Side chains at the interface of a nanobody and a phage transcriptional protein

The target is a phage transcriptional protein from Gammaproteobacteria, or possibly one domain of it.

Target sequence: MTAQPTQINLLNHHAAKRLRQLREQMALSRPKFADLLGIPPTTIKNYELGYREIGGGLFLLIANHPDLKQHIDWLLTGQAPSQIAEA

Starting nanobody, numbered sequentially rather than by an antibody scheme: EVQLLESGGGEVQPGGSLRLSCAASGFTSSIIGMSWYRQAPGKQREWVSTITREGRATYAESVKGRFTISRDNAKNTLYLQMSSLRAEDTAVYYCATTTERRSGGRESISMYWGQGTLVTVKP

Folding the sequences together gives this model.
Amino acid sequence: MTAQPTQINLLNHHAAKRLRQLREQMALSRPKFADLLGIPPTTIKNYELGYREIGGGLFLLIANHPDLKQHIDWLLTGQAPSQIAEA
Amino acid sequence: EVQLLESGGGEVQPGGSLRLSCAASGFTSSIIGMSWYRQAPGKQREWVSTITREGRATYAESVKGRFTISRDNAKNTLYLQMSSLRAEDTAVYYCATTTERRSGGRESISMYWGQGTLVTVKP
């Protein structure tokens, strides 16, 4: 998989855009979104603008957040929900 | 006590239209945004549309051009006008609010959810 570093950069770029979209669909500022997740607002900013690769901890926080967990598949893949196992 | 009550769901033929409503009551916190989500059988809940306190509306790609979100601030009521409905739009539609409260210098954010209203688009 010789293109793996380039692939990861592209995937992160798209996930960063979807992270911003998730925050905006909730009508939240970066400080308010960061407070919901318990992380610094500067971390959210760096992720959204692509200054820093999104850390796995953010995905874990979202996946385990009762109000956000339904968005994790879309955040990771960009796919509309499909034939996902029943809740 | 905070309540969100959705209504307006029902059965409709493909290409048809429905208007959903969500009456919000009991909020003592500032509502900064109101949203529609939906959940089809066997699928995860997905975001449909959000309208901010300032009136800016955003939509999921799957519904752009077919759905229109609006709110009546005087009645504290959220609407979703759905048109050109397709079988894929069949779901329970949920109203949600994002609220903020400042207490003791600390800002807190909460989300509240309604019980949902069923929309069925017949095959």
């Amino acid at each position: 998989m010789t293109a793996q570093p380039t692939q990861i950069n592209l995937l992160n770029h798209h996930a960063a855009k979807r992270l911003r979209q998730l925050r905006e669909q909730m009508a939240l500022s970066r400080p308010k979104f960061a407070d919901l997740l318990g992380i610094p607002p500067t971390t959210i900013k760096n992720y959204e603008l692509g200054y820093r690769e999104i850390g796995g901890g953010l995905f874990l926080l979202i996946a385990n957040h009762p109000d956000l967990k339904q968005h994790i598949d879309w955040l990771l893949t960009g796919q509309a929900p499909s034939q996902i196992a029943e809740a | 006590e905070v309540q969100l009550l959705e209504s307006g769901g029902g059965e409709v033929q493909p290409g048809g239209s429905l208007r959903l409503s969500c009456a919000a009551s009991g909020f003592t916190s500032s509502i900064i945004g109101m949203s529609w989500y939906r959940q089809a059988p066997g699928k995860q809940r997905e975001w449909v549309s959000t309208i901010t306190r300032e009136g800016r509306a955003t939509y999921a790609e799957s519904v752009k051009g077919r759905f229109t979100i609006s709110r009546d601030n005087a009645k504290n009521t959220l609407y979703l006008q759905m048109s050109s409905l397709r079988a894929e739009d069949t779901a329970v539609y949920y109203c949600a609010t994002t609220t903020e409260r400042r207490s003791g210098g600390r800002e807190s954010i909460s989300m509240y959810w309604g019980q949902g209203t069923l929309v069925t688009v017949k095959p």

Every structure and change in binding described here is computed, and none has been checked by measurement.

Design 1 makes M111E in the binder's CDR3 loop, where methionine only grazes target M26. Introducing it is predicted to lower binding. No reliable pose emerges, so contacts cannot explain the loss, and the starting nanobody remains the running best.

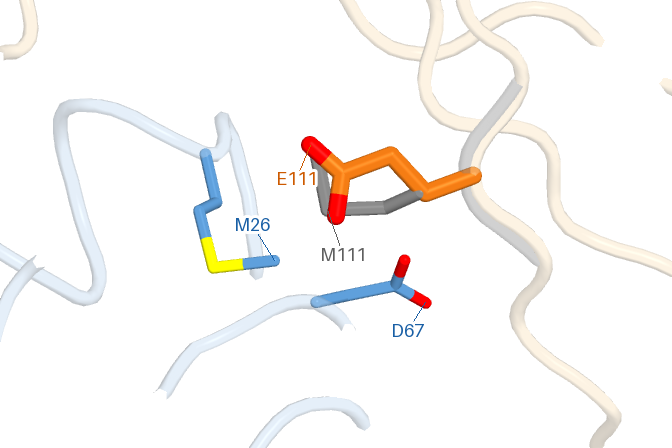
M111E near target M26 and D67, with the old side chain gray, the new one orange and target residues blue. In every panel, a dashed line is a polar contact in that particular model; the text follows the consensus of the predictions, so the two can differ.

Design 2 makes E107R+I109L in CDR3. E107 forms a salt bridge with target K32, and I109 lightly brushes target L28 and L36. What the pair does, basically, is boost predicted binding, making this the running best. In a shifted pose, R107 pairs with target D35 and rests against L36, while L109 nestles against target L28, L36 and D67, its backbone hydrogen bonding to D67. Better hydrophobic packing may contribute, but neither substitution can take the credit alone.

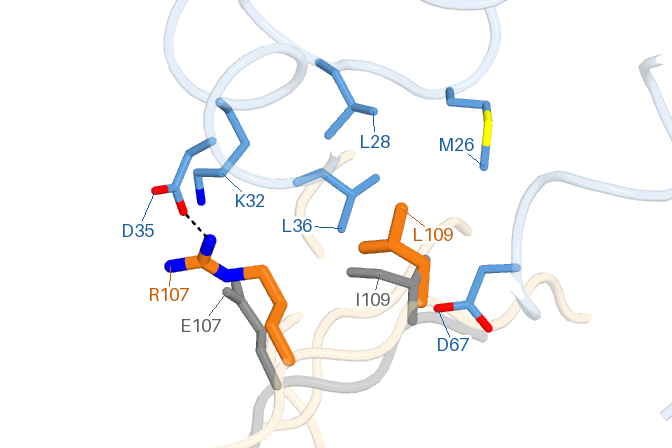
E107R+I109L with target L28, K32, D35, L36 and D67.

Design 3 makes G33S+L109F. G33, in CDR1, grazes target A27, and L109 lies against target L28, L36 and D67. If both are made, binding is likely to be poorer. The model finds no convincing pose. Both residues grow, so crowding at either is possible.

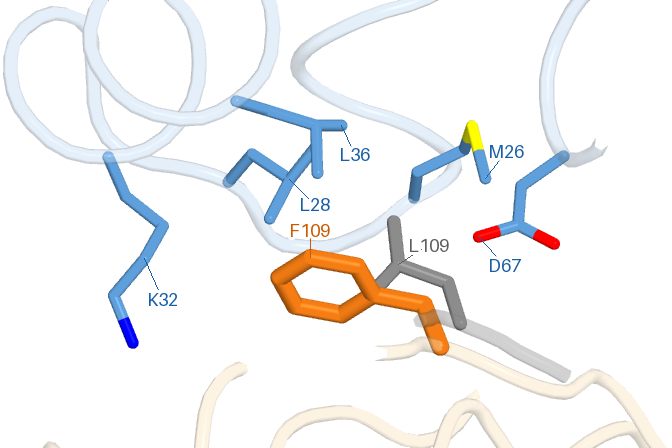
L109F near target M26, L28, L36 and D67.

Design 4 makes R107Y, replacing the arginine that meets target D35 and L36. Introducing it is expected to raise binding, and it joins the running best. The tyrosine lies across target K32, D35 and L36, suggesting that this helix surface suits a broad ring. Binder R102 now supplies a salt bridge to target D35, and binder I32 reaches target A27, although binder S35 loses its hydrogen bond to the target's Q25 backbone.

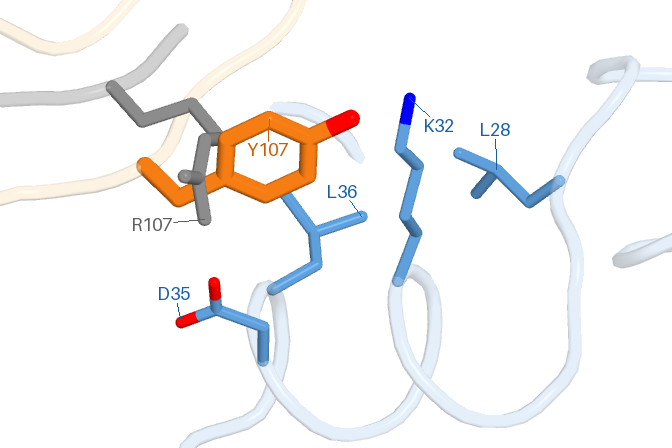
R107Y with target K32, D35 and L36.

Design 5 makes I32T in CDR1, where isoleucine sits against target A27 and L28. What this does is sharply reduce predicted binding. Threonine only skims target M26 and A27. The smaller, more polar side chain probably gives up hydrophobic contact that a restored bond from binder S35 cannot replace.

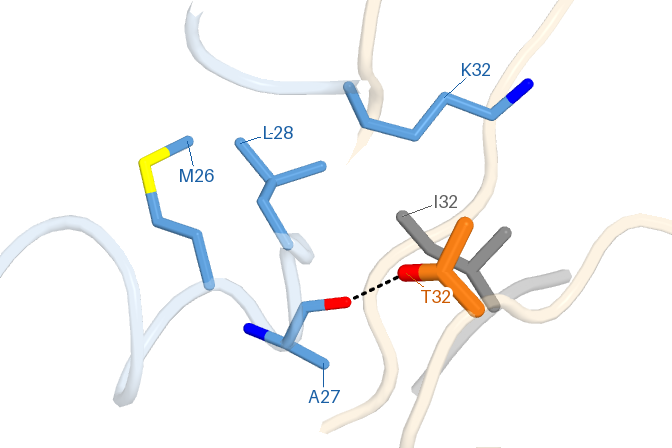
I32T with target M26, A27 and L28.

Design 6 makes T98Y+M111E in CDR3. T98 hardly reaches target M26, and M111 now has no steady partner. If both are made, the prediction is better binding, so both enter the running best. Y98 rests against target M26, and E111 hydrogen bonds to target Q70 and H71. Binder S35 and Y37 gain hydrogen bonds to target Q25, as does binder Q44 to target Q79. M111E alone is unfavorable in design 1, so its effect may depend on the surrounding residues, or Y98 may outweigh its cost.

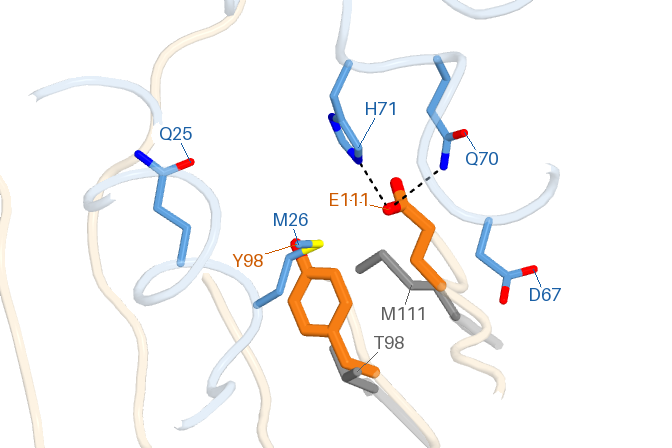
T98Y+M111E with target Q25, M26, Q70 and H71.

Design 7 makes L109Y. The leucine touches target M26, L28 and L36, and its backbone bonds to target D67. Introducing tyrosine is predicted to lower binding. The ring keeps the hydrophobic neighbors but the backbone bond disappears, perhaps because the extra bulk displaces the loop.

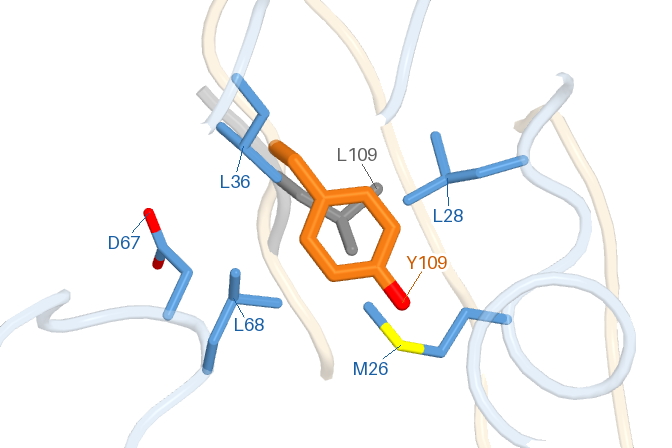
L109Y with target M26, L28, L36 and D67.

Design 8 makes Y107K, removing the ring that covers target K32, D35 and L36. What this does, basically, is reduce modelled binding a great deal. Lysine forms a salt bridge with target D35 but leaves K32 and L36, and binder R102 loses its own bridge to D35. The binder seems to trade one ion pair for another while surrendering the ring's packing.

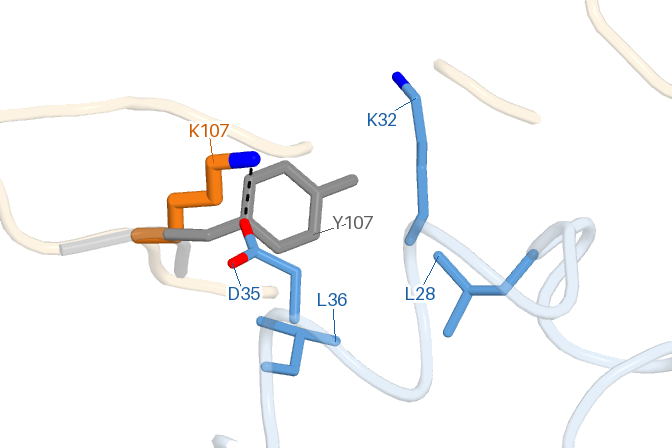
Y107K with target K32, D35 and L36.

Design 9 makes L109Y+E111F. L109 occupies the target's M26, L28 and L36 patch, and E111 bonds to target Q70 and H71. If both are made, binding is expected to be far poorer. The pose shifts, with Y109 retaining the patch and the backbone bond, and F111 touching target Q70, H71 and P81 without hydrogen bonds. The loss exceeds that of L109Y alone, suggesting that glutamate suits these polar neighbors better than phenylalanine does.

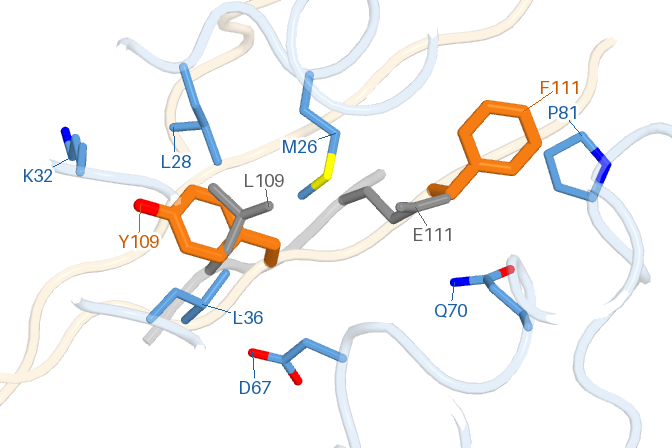
L109Y+E111F with target M26, L28, L36, D67, Q70 and P81.

Design 10 makes S35T+E100Q. S35, in CDR1, bonds to the target's Q25 backbone, and E100, in CDR3, forms a salt bridge with target K32. Introducing the pair is predicted to lower binding steeply. T35 keeps its bond, while Q100 touches target K32 and bonds to its backbone. The lost charge pairing is a plausible cause, though threonine's added methyl may also matter.

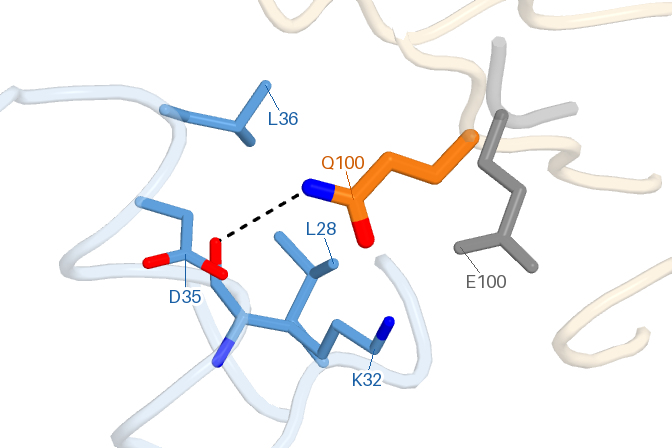
E100Q with target L28, K32, D35 and L36.

Design 11 makes T50H in CDR2, where threonine touches target Q25 and hydrogen bonds to its backbone. What this does is greatly reduce computed binding. There is no dependable pose to inspect, but the ring may be too large for the space.

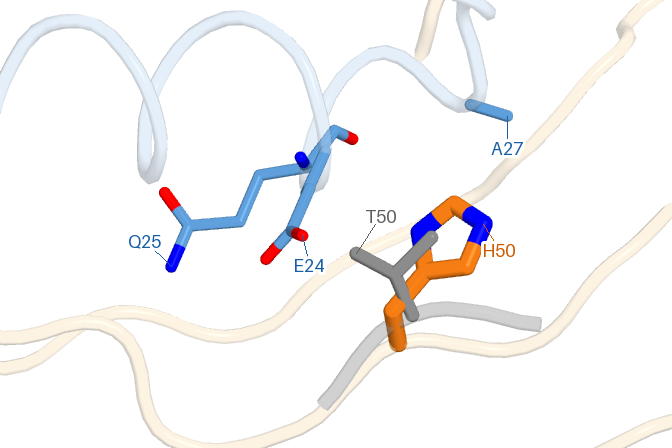
T50H near target E24, Q25 and A27.

Design 12 makes T50A+Y107D, removing the hydroxyl beside target Q25 and the ring over target K32, D35 and L36. If both are made, the model expects much poorer binding. The nanobody adopts a different pose, with A50 against target M26 and A27 and D107 paired with target R30. Losing either original contact could plausibly unseat it.

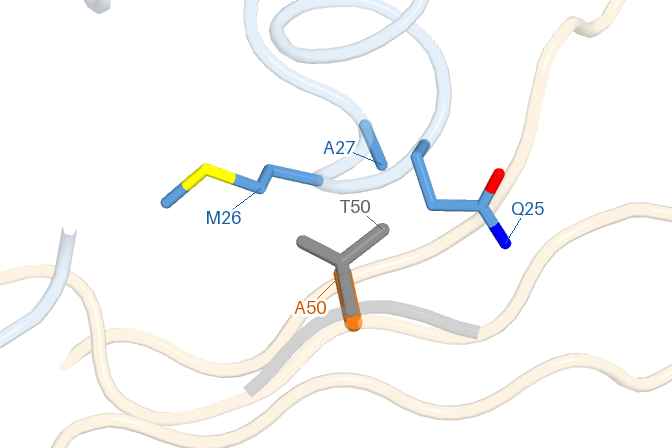
T50A with target Q25, M26 and A27.

Design 13 makes T50I, again replacing the threonine bonded to the target's Q25 backbone. Introducing it is expected to lower binding greatly. Isoleucine touches target Q25 and A27 but cannot make the bond, and binder S35 and Y37 lose theirs to Q25 too. Both side chains are beta-branched, so the hydroxyl and small size of threonine probably sustain this polar network.

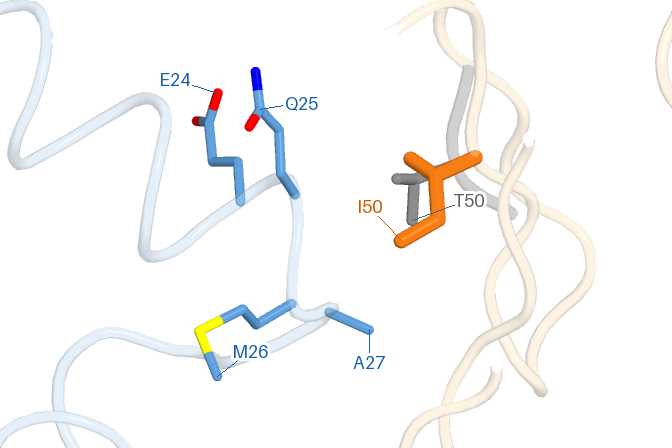
T50I with target E24, Q25, M26 and A27.

Design 14 makes T52L+L109N. T52, in CDR2, leans on target A27, and L109 on target M26, L28 and L36. What the pair does, basically, is reduce predicted binding severely. With no trustworthy pose, we can only suspect excess bulk at 52 or a polar amide poorly suited to the hydrophobic patch.

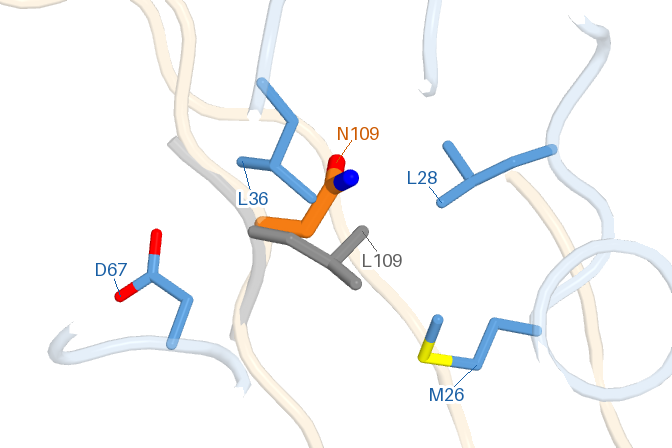
L109N near target M26, L28, L36 and D67.

Design 15 makes G33E+R106F. G33 has only glancing contact with target A27, as does R106, in CDR3, with target P66. If both are made, predicted binding is far poorer. The model settles on no clear pose, leaving the cause open. Residues with little contact may still matter for loop shape or clearance.

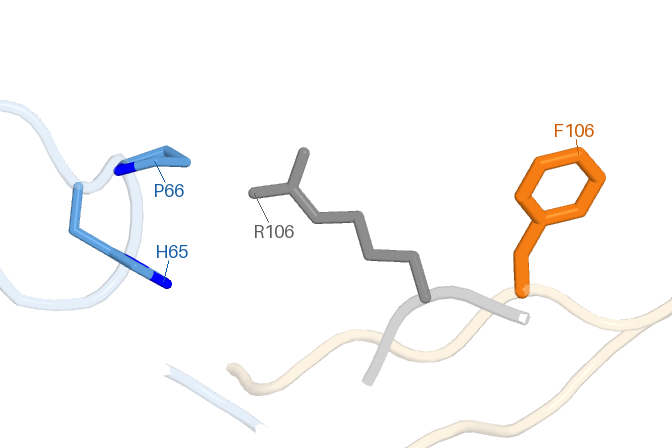
R106F near target H65 and P66.

Design 16 makes Y98H+L109H. Both original residues touch target M26, and L109 also meets target L28, L36 and D67. Introducing the histidines is predicted to leave binding about intact, and the running best stays design 6. They preserve those contacts and add hydrogen bonds to the target backbone, H98 at Q25 and H109 at M26. These gains may be offset by bonds lost from binder Y37 and Q44.

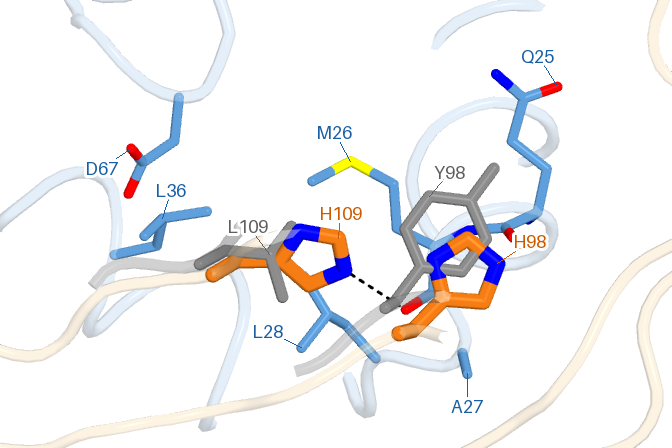
Y98H+L109H with target Q25, M26, L28, L36 and D67.

Design 17 makes T50Y at the threonine that touches and bonds to target Q25. What this does is reduce expected binding drastically. No reliable pose results. Tyrosine has a hydroxyl, but probably holds it too far out, on too bulky a ring, to stand in for threonine.

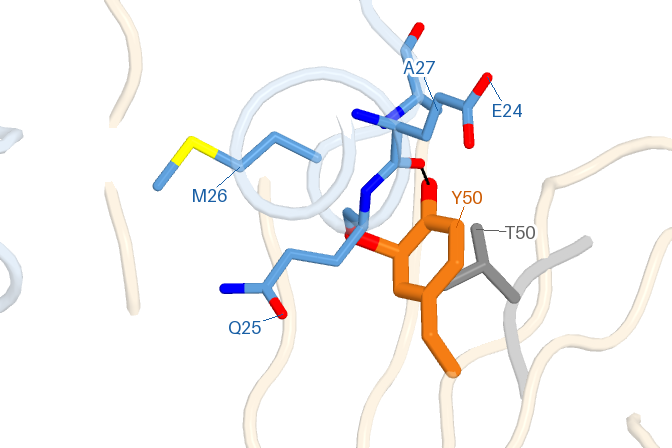
T50Y near target E24, Q25, M26 and A27.

Design 18 makes S108K+L109E in CDR3. S108 skims target L36 and D67, while L109 covers the target's hydrophobic patch. If both are made, binding is expected to be much poorer. No clear pose is available, but a carboxylate among hydrophobic residues and near target D67 would probably be costly, and the lysine may contribute.

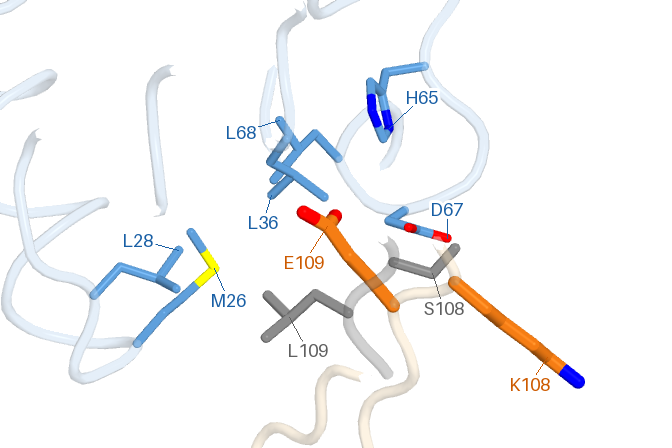
S108K+L109E near target M26, L28, L36 and D67.

The best overall is design 6, which carries T98Y+E107Y+I109L+M111E and is predicted to bind far better than the start, with a confidently modelled interface.

Its sequence is: EVQLLESGGGEVQPGGSLRLSCAASGFTSSIIGMSWYRQAPGKQREWVSTITREGRATYAESVKGRFTISRDNAKNTLYLQMSSLRAEDTAVYYCATYTERRSGGRYSLSEYWGQGTLVTVKP

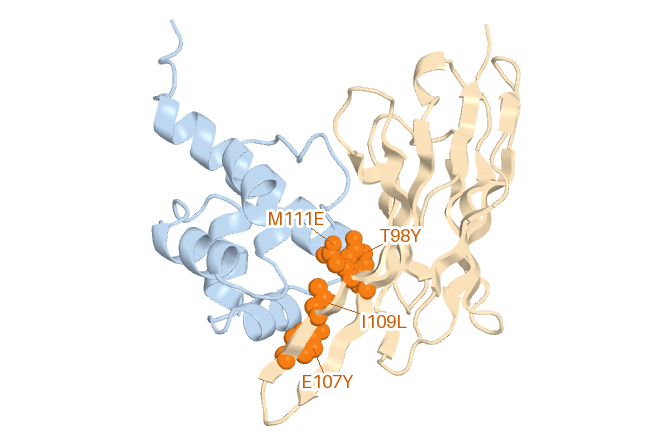
The whole final complex, with the target pale blue, the binder pale orange and side chains that differ from the start as orange spheres.

Against this target, the predictions favor a binder that covers the hydrophobic surface of target M26, A27, L28 and L36. On the binder, that means isoleucine at 32, tyrosine at 107, leucine at 109 and probably a ring at 98, with histidines at 98 and 109 together a comparable alternative. Around this core they favor polar partners: binder S35, Y37 and especially the small hydroxyl-bearing T50 for target Q25, acidic E100 for target K32, basic R102 for target D35 and, in the final setting, E111 for target Q70 and H71.

The predictions argue against larger residues at binder position 50, threonine at 32, lysine in place of the ring at 107, and tyrosine at 109. Evidence from paired substitutions, which is less certain, also cautions against replacing binder G33, neutralizing E100, putting phenylalanine at 111, or putting phenylalanine, asparagine or glutamate at 109.